The target was the putative mRNA interferase YoeB from Cruoricaptor ignavus.

Target sequence: MGQYFIEYSKRAAKDLKSLSTSSSPAIKKKIENLLEELENHPRKGIGSPERLKYYNGEIYSRTINKKDRLVYEILESEKVIIVVQFLGHYDDK

Starting nanobody, numbered sequentially along the chain: QVQLVESGGGLVQVGGSLRLSCVVSGSSLSLYNVGWYRQAPGKRREMVADILGFGSTDYAGSVKGRFTISRDNAKKTSYLQMNNVKPEDTGVYYCRLELLFSYWGQGTQVTVSS

Modelled complex:
């Protein structure tokens, strides 16, 4: 009953393409595991989920590595997760 | 381990219809973008149709209006409905799952005959 659909923002899609060509297999696998958790239990799990209070909506971040955080919004009524970004070095508002 | 198995290929008459299936095991389907590709003898493998995350679809110009890609996440299956087939649709059809890795099936043969 907790199955969510994942959508990617334009930025997240761009980040994902970059990660697919430049990241180690270990990081790629961690990201796949993180995304699988979002489909089933988006508020708990690996990567130290943290609710971000500065944004409108229900937004979390999870750690990928020292540099990068997975940021996503939960649209509970629609059962959709919008992944906002994977790379934490960009100041994209 | 993620595995893909295509089925539903075979012989089909020009103007006829055929439905291909791609069954996924070892992962949920919903996580991935799904693509169908084809390869005719002597040609490169080419994209036929994509269905992205939340259902956005895209098609090669040569099949638009005739083919429809869909997915059933509960059954972990993607479908390619092929209508009004033409001789140039003959080839081996492959499904692909893509996110950070690409996973491919072994393909299913489609042969269009008059």
């Amino acid at each position: 009953m907790g199955q969510y659909f994942i959508e990617y923002s334009k930025r997240a899609a761009k980040d994902l393409k970059s990660l697919s060509t430049s990241s180690s297999p270990a990081i790629k696998k961690k990201i796949e595991n993180l995304l699988e958790e979002l489909e089933n239990h988006p508020r708990k799990g690996i990567g130290s989920p943290e609710r971000l209070k500065y944004y409108n909506g229900e937004i979390y971040s999870r750690t990928i590595n020292k540099k990068d955080r997975l940021v996503y919004e939960i649209l509970e009524s629609e059962k959709v997760i919008i992944v906002v970004q994977f790379l934490g070095h960009y100041d994209d508002k | 381990q993620v595995q893909l198995v295509e089925s539903g290929g075979g012989l089909v008459q020009v103007g006829g219809s055929l439905r291909l299936s791609c069954v996924v095991s070892g992962s949920s389907l919903s996580l991935y973008n799904v693509g169908w590709y084809r390869q005719a003898p002597g040609k490169r493998r080419e994209m036929v149709a994509d269905i992205l995350g939340f259902g956005s679809t895209d098609y090669a110009g040569s099949v638009k209006g005739r083919f429809t890609i869909s997915r059933d996440n509960a059954k972990k299956t993607s479908y390619l409905q092929m209508n009004n087939v033409k001789p140039e649709d003959t080839g081996v059809y492959y499904c692909r799952l893509e996110l950070l890795f690409s996973y491919w099936g072994q393909g299913t043969q489609v042969t269009v005959s008059s």

All structures and binding effects described here were computed, not measured.

Round 1 introduced S30P in the binder's CDR1, where Ser30 lay against target Phe5 and hydrogen-bonded to Glu39. Predicted affinity worsened, and the starting design was kept. The variant could not be placed reliably on the target. Proline has neither a hydroxyl nor a backbone NH, so lost hydrogen bonding was a plausible cause.

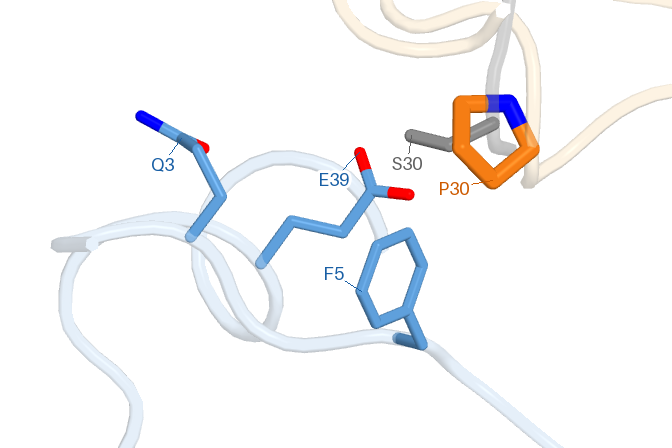
S30P near target Gln3, Phe5 and Glu39, with the old side chain gray, the new one orange and target residues blue. Dashes in these pictures mark polar contacts in a single prediction; only those that persist from model to model count as bonds in the text.

Round 2 tested L100M in CDR3, where Leu100 contacted the target's helical residues Leu16, Leu19, Ser20, Lys28 and Ile31. The variant's predicted binding outperformed the starting design's, and the mutation was carried forward. Met100 no longer reached Leu19 in this model but added packing and a backbone hydrogen bond with target Glu32, which binder Leu99 also now touched. A flexible, unbranched side chain may have seated the loop better.

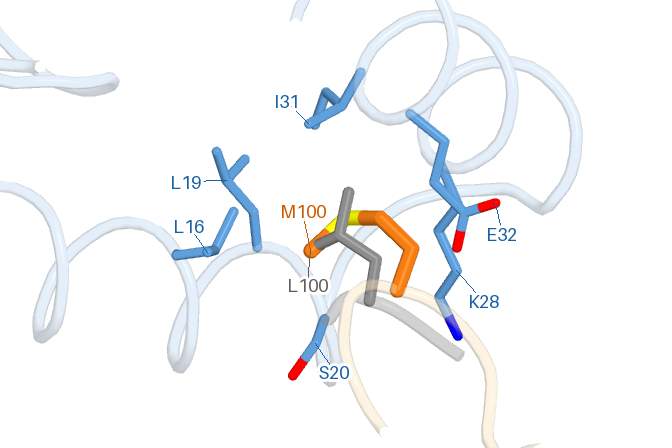
L100M with target Leu16, Leu19, Ser20, Lys28, Ile31 and Glu32.

Round 3 made L31P in CDR1. Leu31 had contacted target Ile6, Leu35, Glu36 and Glu39, with a backbone hydrogen bond to Tyr8. The variant was predicted to perform better than the best design so far and replaced it. Pro31 retained the Tyr8 bond and the Leu35 and Glu39 contacts, while binder Ser30 gained a hydrogen bond to the Ile6 backbone. Proline probably stiffened the loop in a shape suited to the target's strand.

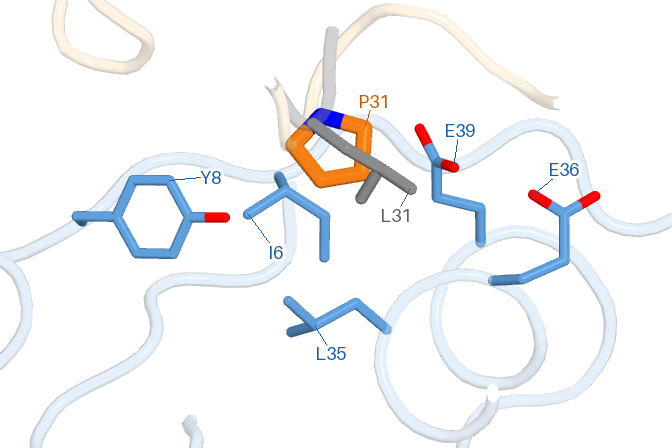
L31P with target Ile6, Tyr8, Leu35, Glu36 and Glu39.

Round 4 combined S30T/F54N. Binder Ser30 touched target Phe5 and hydrogen-bonded to Glu39 and the Ile6 backbone, while Phe54 in CDR2 grazed Tyr8 and Ala13. Computed affinity fell sharply, and both mutations were discarded. No dependable complex emerged. Threonine's extra methyl group might have crowded the Ser30 site, but the two effects could not be separated.

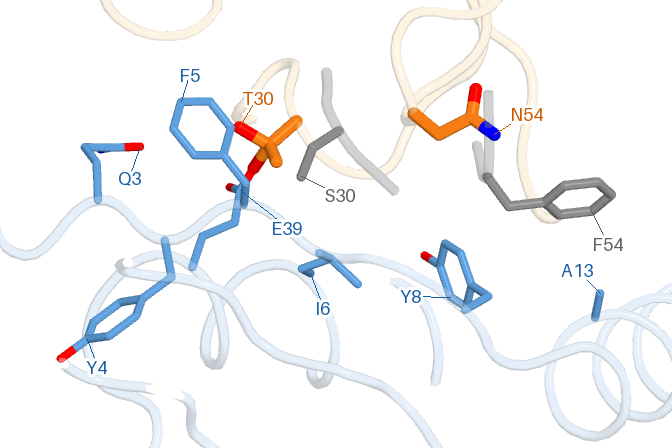
S30T/F54N with target residues including Phe5, Ile6, Tyr8, Ala13 and Glu39.

Round 5 tried L99F in CDR3, where Leu99 rested against target Leu16 and Glu32. Predicted binding fell far short of the best design so far, and leucine was retained. The variant's placement was uncertain; a rigid aromatic ring may have been too bulky for the space.

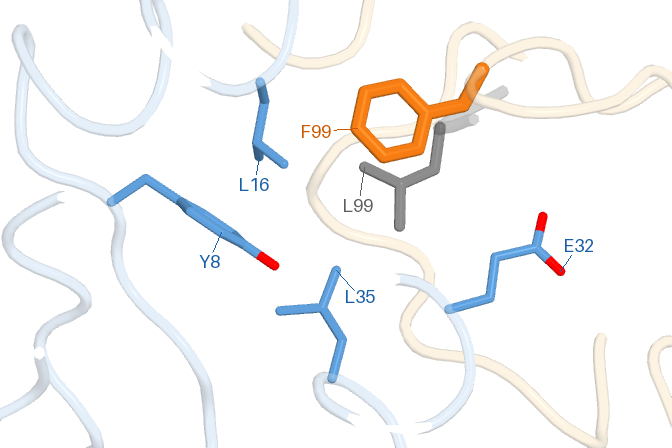
L99F with target Tyr8, Leu16, Glu32 and Leu35.

Round 6 made L99V, replacing the same leucine beside target Leu16 and Glu32. This variant was also predicted to perform much worse than the best design so far and was dropped. Its binding mode was unresolved. Since both a larger and a smaller hydrophobic residue fared poorly, the position appeared to depend on leucine's particular shape.

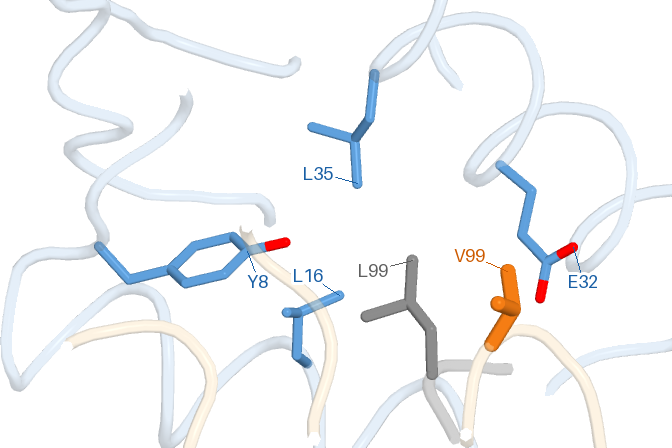
L99V laid onto the earlier design's pose, with target Tyr8, Leu16, Glu32 and Leu35.

Round 7 introduced L29F at a CDR1 position with no consistent target contact. Predicted affinity improved, and the mutation was kept. Phe29 only brushed target Glu39, but binder Ser28 began to pack against Glu36. The benefit was probably indirect, perhaps through better support of the loop.

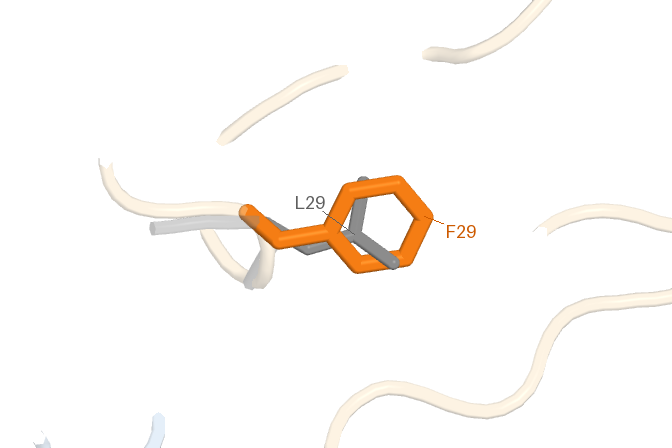
L29F, with no target residue close enough to be drawn.

Round 8 tested S28G in CDR1, where Ser28 contacted target Glu36 and hydrogen-bonded to Glu39. In modelled binding the variant surpassed the best design so far and took its place. Gly28 made only glancing contact with those glutamates, but the backbones of binder Phe29 and Ser30 now hydrogen-bonded to Glu39. Binder Pro31 gained packing on Tyr8, while Leu99 lost a contact with Leu35. Removing the side chain seemingly let the main chain settle around Glu39.

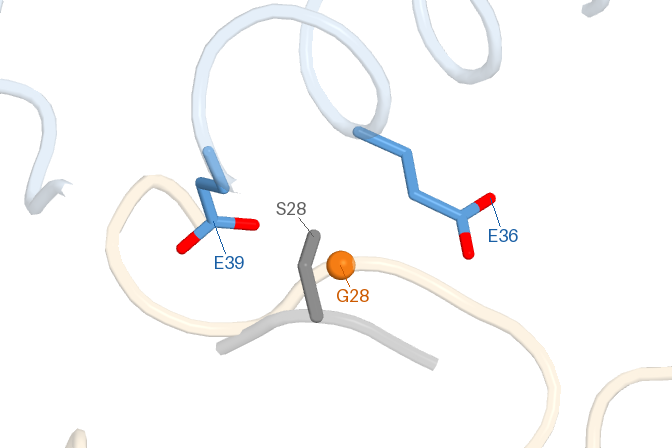
S28G with target Glu36 and Glu39.

Round 9 paired G53S/F54D in CDR2. Gly53 had no persistent target contact, and Phe54 lay against target Glu7 and Tyr8. The variant was expected to bind better than the best design so far, and both mutations were adopted. Ser53 lightly touched Tyr8, and Asp54 made no lasting contact. These contacts did not explain the gain, and neither mutation could be credited alone, but the aromatic ring was evidently dispensable in this pairing.

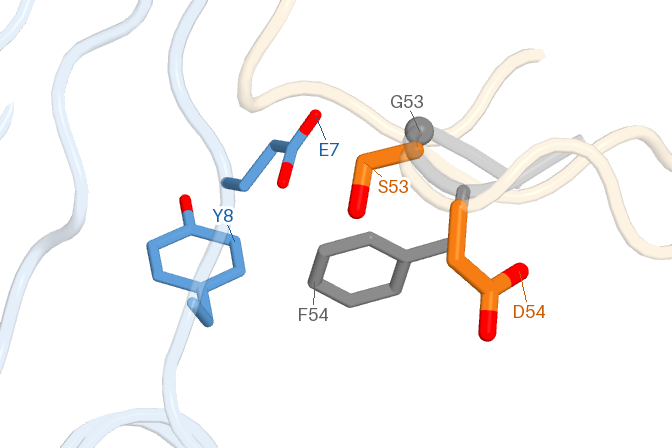
G53S/F54D with target Glu7 and Tyr8.

Round 10 combined S27L/G28A in CDR1, where Ser27 skimmed target Glu36 and Gly28 skimmed Glu36 and Glu39. Predicted affinity worsened greatly, and the pair was rejected. Leu27 grazed both glutamates and Ala28 met Leu35. Binder Pro31 reached target Leu16, Leu99 reached Ser20, and framework Lys76 formed a salt bridge with Glu39. However, binder Phe29 lost its Glu39 bond, and Ser30 lost Phe5 and Ile6. The loop had apparently shifted, and its new contacts did not compensate.

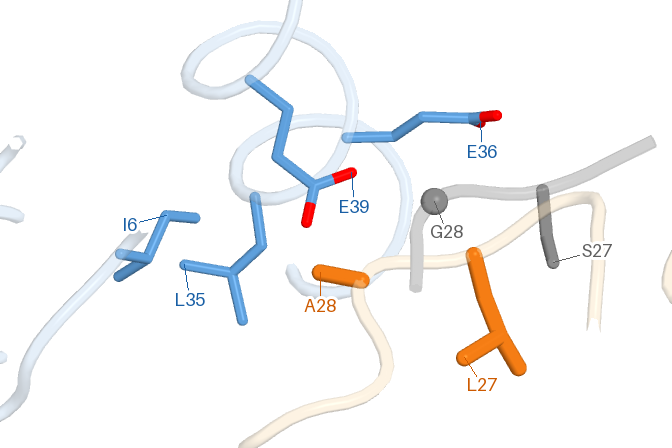
S27L/G28A with target Ile6, Leu35, Glu36 and Glu39.

Round 11 tried G28A/Y32S in CDR1. Gly28 lay at the edge of target Glu36 and Glu39, and binder Tyr32 packed against target Glu32. Predicted binding roughly paralleled that of the best design so far, which was retained. Ala28 contacted Leu35 and Glu36, whereas Ser32 had no stable partner. Binder Lys76 paired with Glu39, and Leu99 exchanged Leu16 for Glu32 and Leu35. The gains and losses may have cancelled.

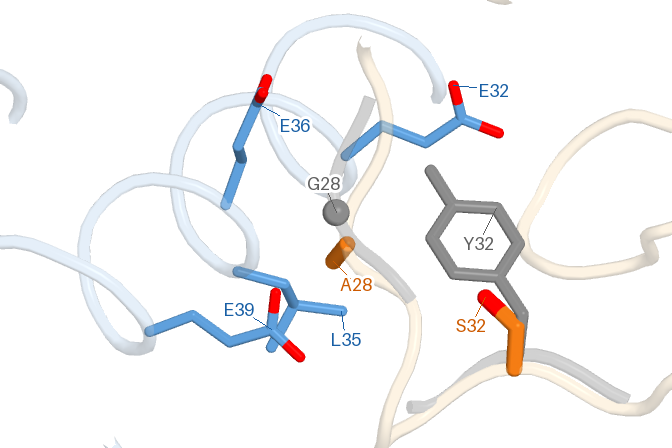
G28A/Y32S with target Glu32, Leu35, Glu36 and Glu39.

Round 12 made S27Y/M100Y. Binder Ser27 just reached target Glu36, while Met100 contacted Leu16, Leu19, Ser20, Lys28, Ile31 and Glu32, with a backbone bond to Glu32. The variant was predicted to perform far worse than the best design so far and was set aside. It could not be positioned with confidence. Tyrosine may have overfilled the methionine's site, although the change at position 27 could equally have been responsible.

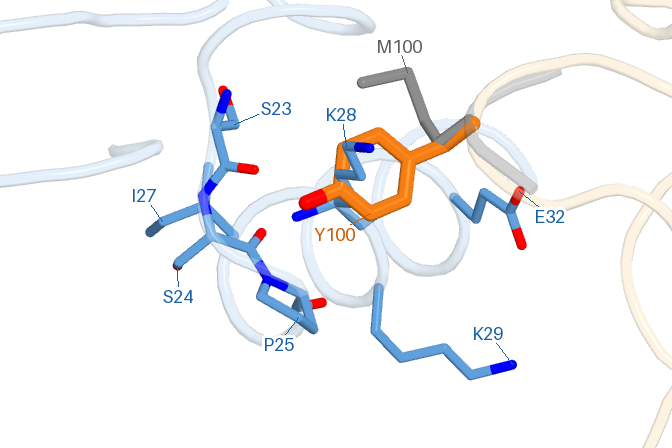
M100Y laid onto the earlier design's pose, with target residues including Pro25, Ile27, Lys28, Lys29 and Glu32.

Round 13 tested G28A alone, at the glycine bordering target Glu36 and Glu39. Computed affinity declined, and glycine stayed. Ala28 packed against both glutamates, so closer contact here brought no benefit. With binder Tyr32 present, the loop may have needed glycine's small size or backbone freedom.

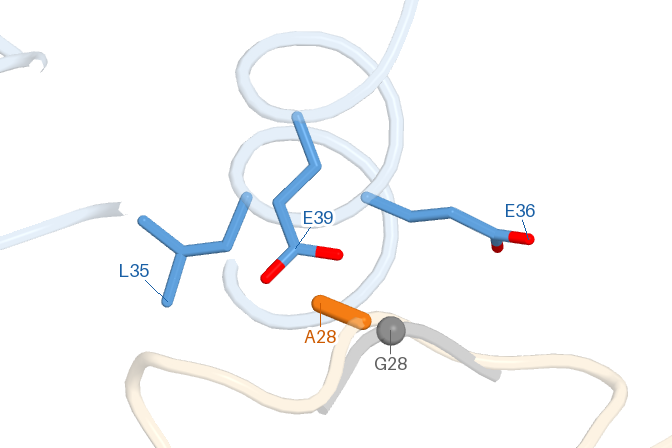
G28A with target Leu35, Glu36 and Glu39.

Round 14 introduced L52T in CDR2, where Leu52 made no regular contact with the target. Predicted binding fell well below that of the best design so far, and the mutation was discarded. No trustworthy pose was obtained. Target contacts offered no explanation, although the leucine may have supported the binder's own loops.

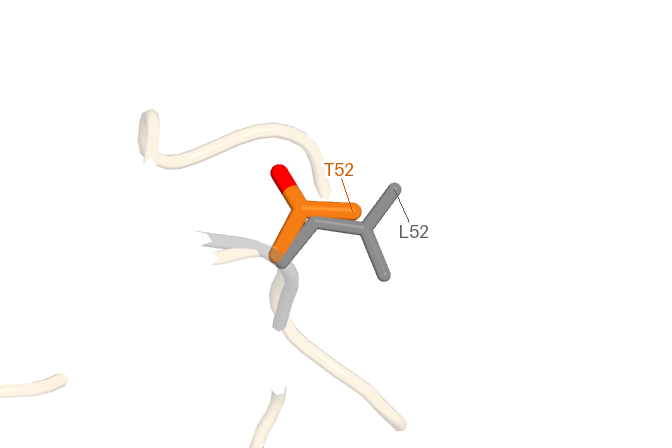
L52T laid onto the earlier design's pose, with no target residue close enough to be drawn.

Round 15 tested Y32S alone, removing the binder ring that rested on target Glu32. The variant was predicted to perform much worse than the best design so far and was not kept. Ser32 made no sustained contact, binder Phe29 and Ser30 lost their backbone bonds to Glu39, and Pro31 lost Leu35. Tyrosine probably braced the Gly28 form of the loop. G28A and Y32S were each unfavorable alone yet about neutral together, so their effects were not additive.

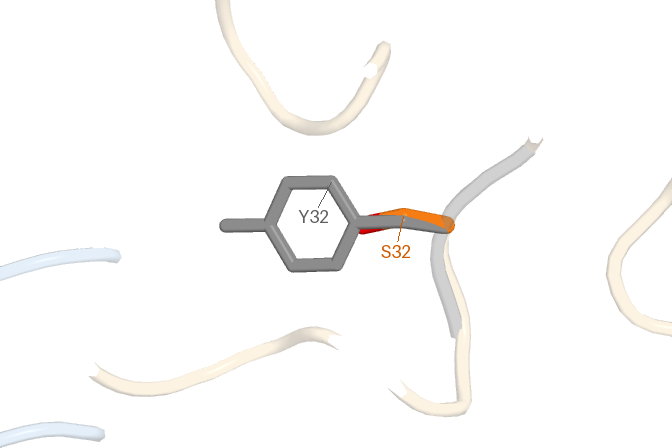
Y32S with the old binder laid onto the new pose and no target residue close enough to be drawn.

Round 16 combined P31Y/F101I. Binder Pro31 contacted target Ile6, Tyr8 and Leu35, and Phe101 in CDR3 contacted Pro25, Lys28, Lys29 and Glu32; their backbones hydrogen-bonded to Tyr8 and Glu32, respectively. Predicted affinity dropped steeply, and neither mutation was retained. The arrangement of the complex was uncertain. Losing either the compact proline or the broad phenylalanine ring could have been the cause.

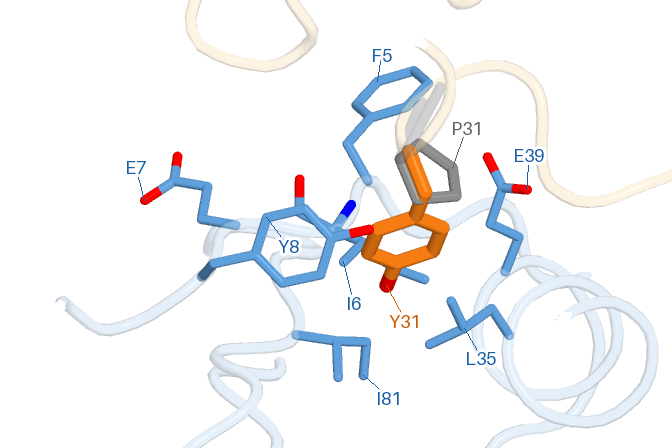
P31Y laid onto the earlier design's pose, with target residues including Ile6, Tyr8, Leu35 and Glu39.

Round 17 tested S27L alone, at the CDR1 serine that grazed target Glu36. Modelled binding greatly underperformed that of the best design so far, and serine was kept. Leu27 touched Glu36 just as lightly, while binder Pro31 lost its packing on Tyr8. A larger hydrophobic residue by this acidic patch may have disturbed the loop, which could also account for the result with S27L/G28A.

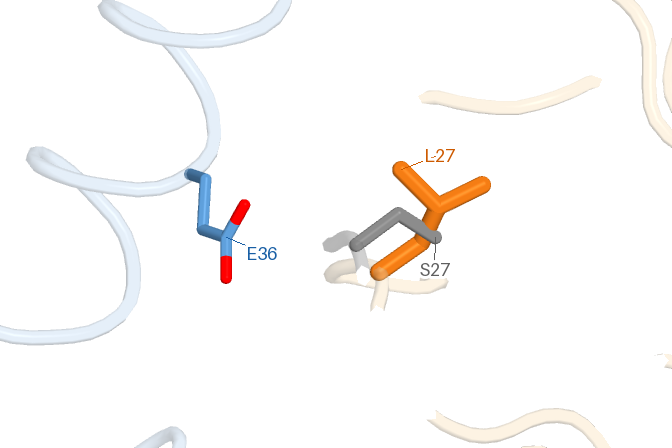
S27L with target Glu36.

The best design overall came from round 9. It carried S28G/L29F/L31P/G53S/F54D/L100M, had a confidently modelled interface and was predicted to bind far better than the starting nanobody.

Final sequence: QVQLVESGGGLVQVGGSLRLSCVVSGSGFSPYNVGWYRQAPGKRREMVADILSDGSTDYAGSVKGRFTISRDNAKKTSYLQMNNVKPEDTGVYYCRLELMFSYWGQGTQVTVSS

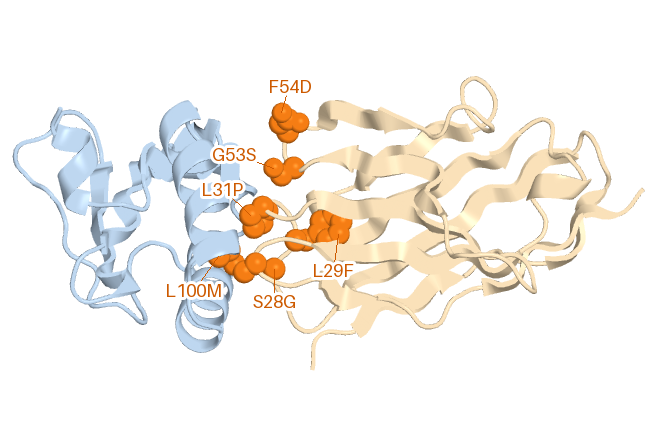
The final complex, with the target pale blue, the binder pale orange and side chains that differ from the start as orange spheres.

For this target, the predictions favored a binder that covered the helical surface with hydrophobic CDR3 side chains: leucine at 99 against target Leu16, flexible methionine at 100 among Leu16, Leu19, Ser20, Lys28 and Ile31, and phenylalanine at 101 across Pro25, Lys28 and Lys29. Target Glu32 was a shared partner, hydrogen-bonding to the backbone at binder positions 100 and 101 and to Tyr103, and packing against binder Tyr32.

In CDR1, they favored a compact loop able to hydrogen-bond to target Glu39 and the strand bearing Ile6 and Tyr8. This meant glycine at 28, phenylalanine at 29, a small hydroxyl side chain at 30, proline at 31 and tyrosine at 32. Binder Ser30 and framework Asn73 covered target Phe5. CDR2 needed little direct contact and did well with Ser53 and Asp54 together.

The predictions argued against larger residues at binder position 27, proline at 30, phenylalanine or valine at 99, threonine at 52, and either G28A or Y32S alone. Added contacts were no guarantee of better predicted binding, particularly when they came at the expense of the CDR1 hydrogen bonds.